# A minibinder against 5-formyltetrahydrofolate cyclo-ligase

The binder covers a helical surface of 5-formyltetrahydrofolate cyclo-ligase from Caldicellulosiruptor, where leucine, isoleucine and tyrosine side chains lie among arginines and lysines. It is 83 residues long and meets this surface with helices 3 and 4. All structures and binding effects described here are computed, not measured, and may be mistaken.

Target sequence: MVKRKIRKVIGIRRKLVEPRKKLYLDILVYRNLKKLLSTFEFQTIFIYMSLPYEVDTKRIMEYLLKKNKKVYVPKVVNSAEMVACEYKGENKLHRNKLGILEPSSTQQIPPSQIDVCIVPIVAFDKDLNRVGFGKGYYDRFLKKAAQHCVKVGVAYHFQKVKKIRAEEHDVKLDVIVTDRLVLLQKNSYRGEYDEKDTT

Starting design: GPVEILRVATKEVVSKNPTDESLKALLRFFIKVLKENPTMSSDDGEKYLDSLELVMDAAGDNEEVKNLIVDVIELIQQGEKNG

The two are predicted to dock like this:
Amino acid sequence: MVKRKIRKVIGIRRKLVEPRKKLYLDILVYRNLKKLLSTFEFQTIFIYMSLPYEVDTKRIMEYLLKKNKKVYVPKVVNSAEMVACEYKGENKLHRNKLGILEPSSTQQIPPSQIDVCIVPIVAFDKDLNRVGFGKGYYDRFLKKAAQHCVKVGVAYHFQKVKKIRAEEHDVKLDVIVTDRLVLLQKNSYRGEYDEKDTT
Amino acid sequence: GPVEILRVATKEVVSKNPTDESLKALLRFFIKVLKENPTMSSDDGEKYLDSLELVMDAAGDNEEVKNLIVDVIELIQQGEKNG
């Protein structure tokens, strides 16, 4: 499918989710994410600050702080790049000149020192390909991450599509967490994509 | 306290092949207890959510059950905000 069409269709669907339904789905994702994160050791985590139509991350960020994890959030620094800034809690945020909440701390972490990256996605398929926001910030950021970094996509299950054409520069995820399941790459048949959508 | 009361009640109901009616009764009990204890720490909020998650695992597609679950979520969020 054409990524531009996927972004439009799924974008509309996310905005149409009834607020009470969204609360239900967000708690299910939160539970599945907690379960996943309890299965391995990590210290540093990079996680987005959710917009109203995204899977909510506020509760999981506070949970992680209480577990003494070092939490970092994205800050866009130019048209091509973002950095990982330390998050120390909701009461340690300020609004910048654009009215956007960001951490008061200026402390950053290099991508190579991030153990877990939580990636917001617009769509995903069974092969862990994703459609992102469309500006390439996460693909560029994740290419700088260490090999040990676990890349976790977070989405509502209705954001699953049948097939996404992978591009050469796309970074694959290691796992996708939804309100319904945790989708892992299977060792025996995960394999590298051949050209899958030749038209 | 109220966290333990709801934890024990939840384990009793979910361990005995719950029905939609038993889940609704449990969820109405959650609502009563949370309304009688309208403030809570974030730690207690997580313990309430742990109990509620067991209910969510047992729940099917009944819309009234789902609506009661959301009522409980809203009460927990309000209680955490006020604590």

Each mutant is built on and compared with the running best, initially the starting design. Mutations are always in the binder.

## The rim of the interface and beyond

The first mutant changes Ala25 to Lys in helix 2, where the alanine makes no lasting contact with the target. Predicted affinity is about the same, and the mutation is not kept. The lysine also stays clear of the target, although the binder's Glu53 loses a backbone hydrogen bond with the target's Arg31.

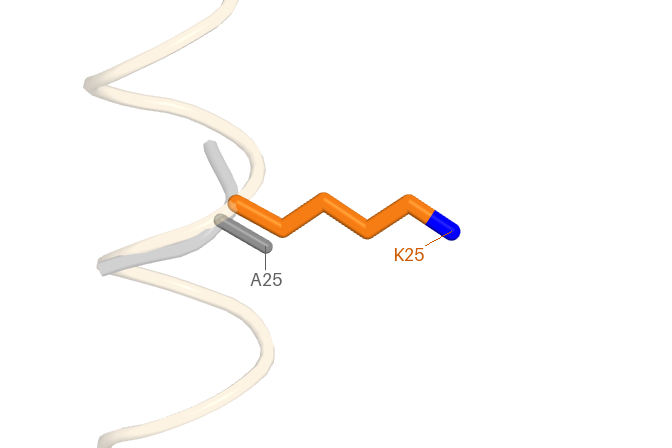
Ala25 to Lys, with no target residue near enough to draw; close-ups show old side chains in gray, new ones in orange and target residues in blue. Here and below, any dashes link polar atoms that lie close in one sampled model; the discussion ignores those that don't recur across predictions.

In helix 4, Asp71 to Leu is paired with Glu74 to Asp. The original acids form salt bridges with the target's Arg20, and Glu74 also rests against its Leu23. Predicted affinity is lower, and the pair is dropped. The mutant cannot be placed reliably on the target. Removing one charge and shortening the other side chain may leave Arg20 poorly matched, but the effects cannot be separated.

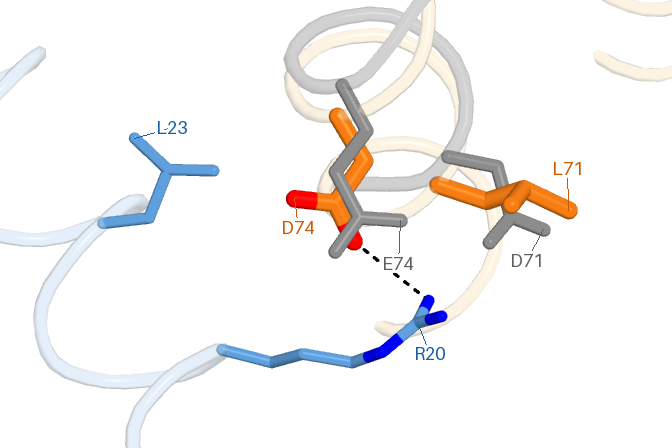
Asp71 to Leu and Glu74 to Asp, with the target's Arg20 and Leu23.

Another mutant combines Ser42 to Asn with Lys66 to Val. The serine hydrogen-bonds to the target's Lys66, while the binder's own Lys66 lies against the target's Tyr24. Predicted affinity hardly moves, so neither is retained. Asn42 finds no steady partner, and Glu53 again loses its backbone hydrogen bond. Valine still touches Tyr24, suggesting that this contact needs hydrocarbon more than charge.

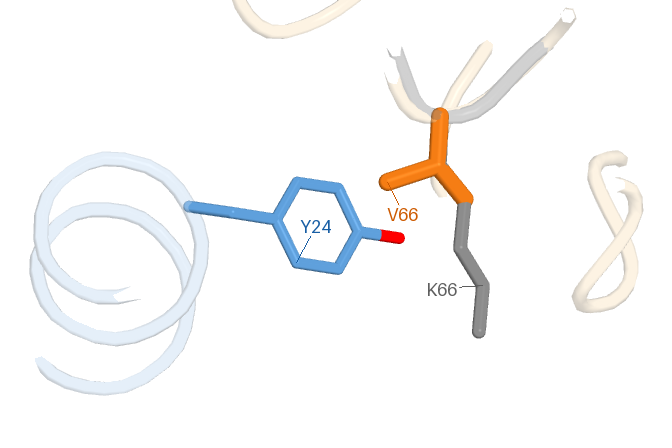
Lys66 to Val beside the target's Tyr24, with the old binder superposed on the new pose.

Asn62 to Asp alters a loop residue with no stable target contact. The mutant has similar predicted affinity and is set aside. The aspartate likewise engages nothing on the target, and the same Glu53 hydrogen bond disappears.

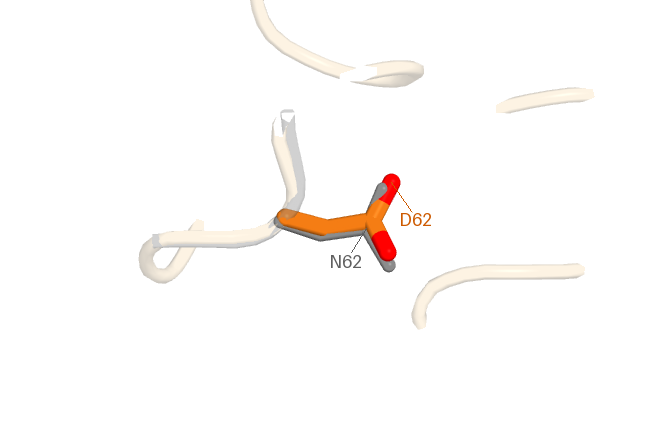
Asn62 to Asp, with no target residue close enough to show.

## Helices 3 and 4 across the tyrosine patch

Glu53 to Gly removes a helix 3 side chain that leans on the target's Arg31 and forms a salt bridge with its Lys34. Predicted affinity is much higher, and this mutant becomes the running best. Glycine retains only the backbone hydrogen bond with Arg31, so the contacts do not explain the gain. One possibility is that glutamate sits unfavorably between the binder's like-charged Asp50 and Asp57.

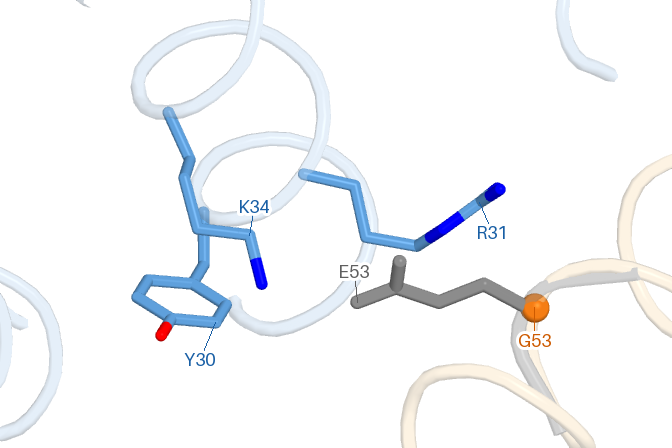
Glu53 to Gly, with the target's Tyr30, Arg31 and Lys34.

Val70 to His replaces a helix 4 residue nestled against the target's Arg20 and Tyr24. The result is a far lower predicted affinity, and valine stays. No dependable binding pose emerges, perhaps because a larger, polar ring fits badly in a space suited to a compact hydrophobic group.

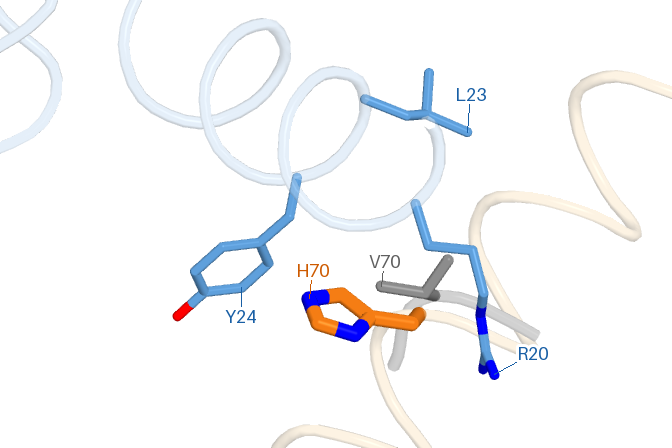
Val70 to His, with the target's Arg20, Leu23 and Tyr24.

Glu46 to Ile and Asp50 to Asn together neutralize a stretch of helix 3. Glu46 touches and hydrogen-bonds to the target's Tyr30 and forms salt bridges with its Lys34 and Arg59; Asp50 also pairs with Lys34. Predicted affinity is much lower, and both acids are kept. Ile46 contacts the target's Lys66 instead, while Asn50 holds Lys34 by a hydrogen bond. Lost charge pairing is a likely cause, though neither mutation is isolated here.

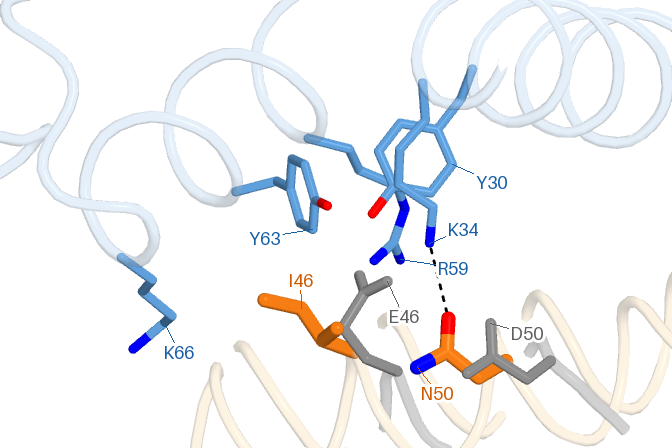
Glu46 to Ile and Asp50 to Asn, with the target's Tyr30, Lys34, Arg59, Tyr63 and Lys66.

Ile69 to Leu reshapes a helix 4 side chain that sits against the target's Tyr24. This mutant has lower predicted affinity and is discarded. Leucine still reaches the tyrosine, but the binder's Lys66 no longer does, suggesting that the different branching disturbs the local fit.

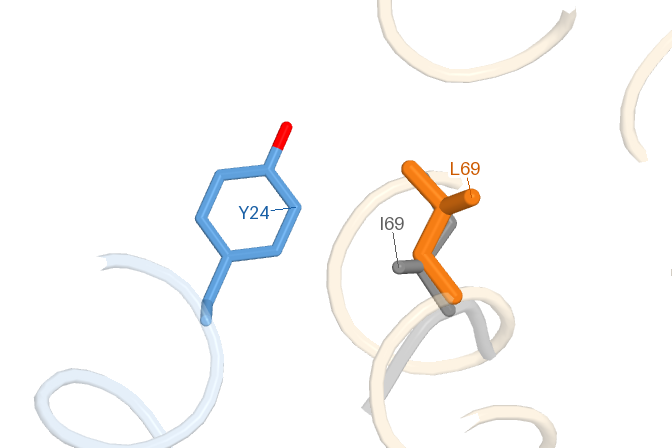
Ile69 to Leu beside the target's Tyr24.

## The charged flanks and the hydrophobic center

Thr19 to Asn, in a loop without steady target contact, accompanies Ser42 to Gln, where serine hydrogen-bonds to the target's Lys66. Predicted affinity is higher, and both mutations enter the running best. Asn19 stays free of the target and Gln42 only grazes that lysine. These contacts offer no explanation, and neither mutation can be credited alone.

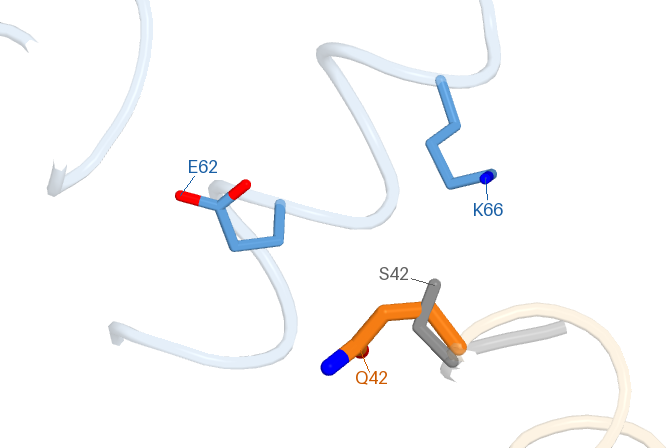
Ser42 to Gln, with the target's Glu62 and Lys66.

Asp71 to His exchanges an acid paired with the target's Arg20 for a mostly neutral ring. Much lower predicted affinity rules this mutant out. Histidine scarcely meets Arg20, and the binder's Glu74 loses contact with the target's Leu23. As the earlier leucine mutant hints, position 71 probably needs a negative charge.

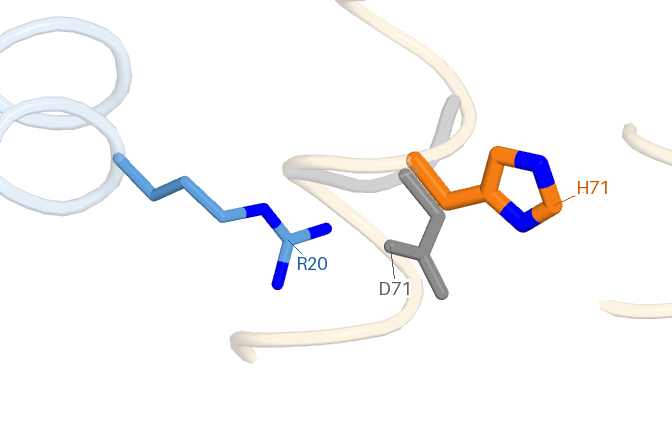
Asp71 to His beside the target's Arg20.

Gly53 to Gln is combined with Met56 to Glu. In the running best, the glycine only brushes the target's Arg31, whereas the methionine lies across its Tyr24, Ile27 and Leu28. Predicted affinity is far lower, and the pair is rejected. The modelled placement is too uncertain to assign contacts. Burying a charge against hydrophobic residues is a plausible cause, but the glutamine may contribute.

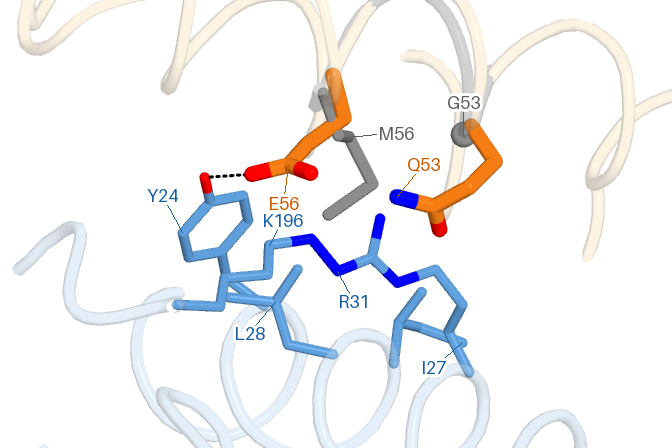
Gly53 to Gln and Met56 to Glu, with the target's Tyr24, Ile27, Leu28, Arg31 and Lys196.

Lys66 to Trp puts a large aromatic group where the binder's lysine meets the target's Tyr24. Here predicted affinity is lower, so lysine remains. The binder adopts a different pose, with tryptophan against the target's Val2, Lys5, Ile6, Val9 and Val161. Unlike valine, the bulky ring may not fit the original site, or may favor this other patch.

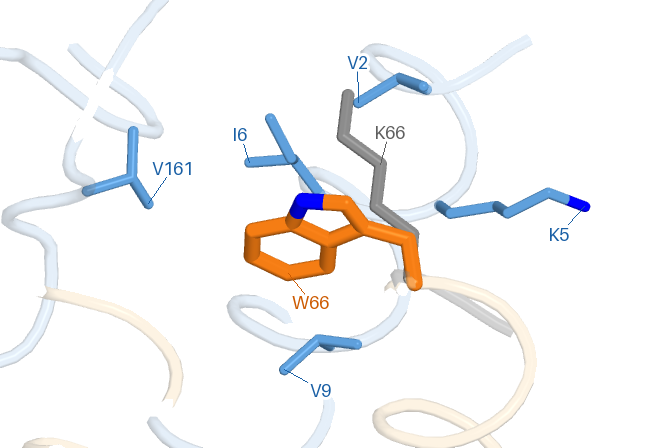
Lys66 to Trp with the target's Val2, Lys5, Ile6, Val9 and Val161, the old binder superposed on the new pose.

## Helix 3 along the target's Ile27 and Tyr30

Gly53 to Tyr adds a side chain where glycine makes only glancing contact with the target's Arg31. The mutant shows higher predicted affinity and takes over as the running best. Tyrosine settles against the target's Ile27 and Arg31, although the binder's Asp50 loses its salt bridge and its Met56 no longer touches Ile27. Size is therefore unlikely to have been glutamate's drawback; a neutral ring may better suit isoleucine and the hydrocarbon stem of arginine.

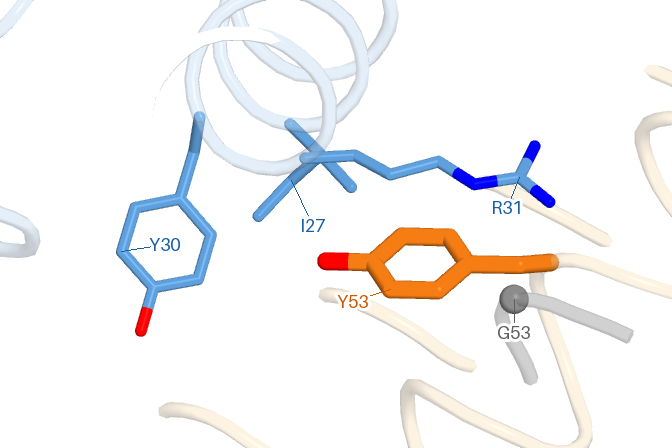
Gly53 to Tyr, with the target's Ile27, Tyr30 and Arg31.

Leu49 to Ile changes a residue in light contact with the target's Ile27, Tyr30 and Arg59. Predicted affinity is essentially unchanged, and leucine is retained. Ile49 sits more firmly against Ile27 and Arg59. The binder's Tyr53 gains a hydrogen bond to the Ile27 backbone, its Met56 regains Ile27, and its Val70 reaches the target's Leu23. Extra contacts alone thus need not improve a prediction.

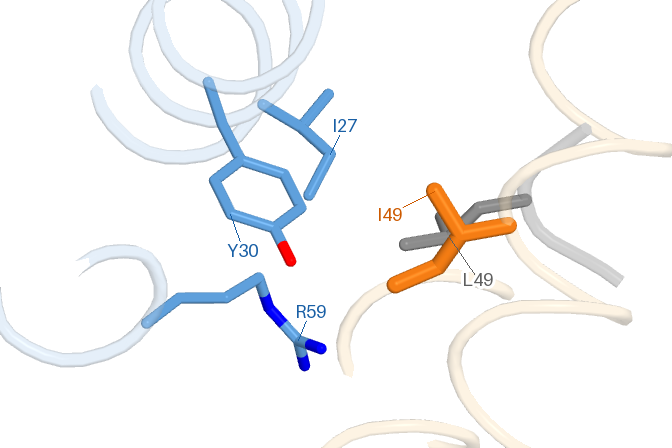
Leu49 to Ile, with the target's Ile27, Tyr30 and Arg59.

Glu46 to Tyr replaces the acid linking the target's Tyr30, Lys34 and Arg59. Predicted affinity is very much lower, and the running best stands. Tyr46 merely skims Tyr30 and Lys34, though the binder's Tyr53 gains a hydrogen bond to the backbone of the target's Ile27. Together with the isoleucine mutant, this suggests that position 46 depends on its carboxylate.

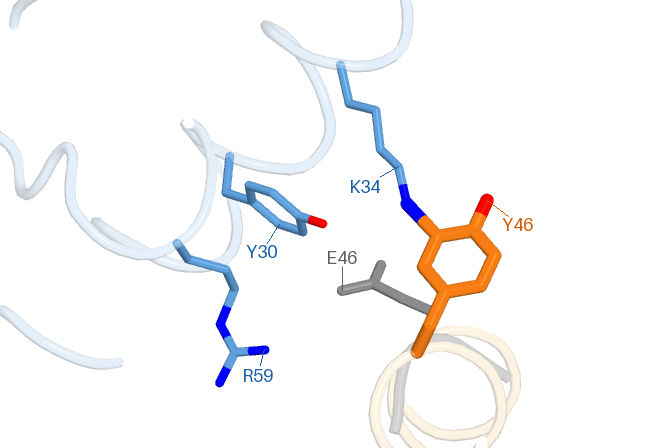
Glu46 to Tyr, with the target's Tyr30, Lys34 and Arg59.

## The whole interface

The best design overall carries Thr19 to Asn, Ser42 to Gln and, by way of glycine, Glu53 to Tyr. Its predicted affinity is much higher than the starting design's, and its interface is modelled with confidence.

Final design: GPVEILRVATKEVVSKNPNDESLKALLRFFIKVLKENPTMSQDDGEKYLDSLYLVMDAAGDNEEVKNLIVDVIELIQQGEKNG

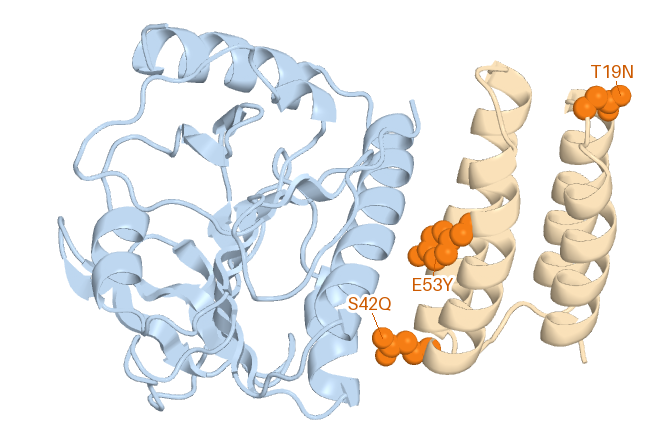
The final complex, with the target in pale blue, the binder in pale orange and side chains that differ from the start as orange spheres.

The predictions favor a hydrophobic center flanked by acids. The binder's Met56, Ile69 and Val70 surround the target's Tyr24, with Ile73 covering its Leu23 and Ile27. At binder position 53, tyrosine is preferred to glycine, and glycine to glutamate despite that acid's salt bridge.

The best-supported acids are the binder's Glu46, facing the target's Tyr30, Lys34 and Arg59, and its Asp71, facing Arg20. The binder's Asp43, Asp57, Glu74 and Glu80 also pair with basic target residues but are not tested individually.

The predictions argue against neutralizing binder positions 46 or 71 and against histidine at 70, leucine at 69, tryptophan at 66 and, less certainly, a charge at 56.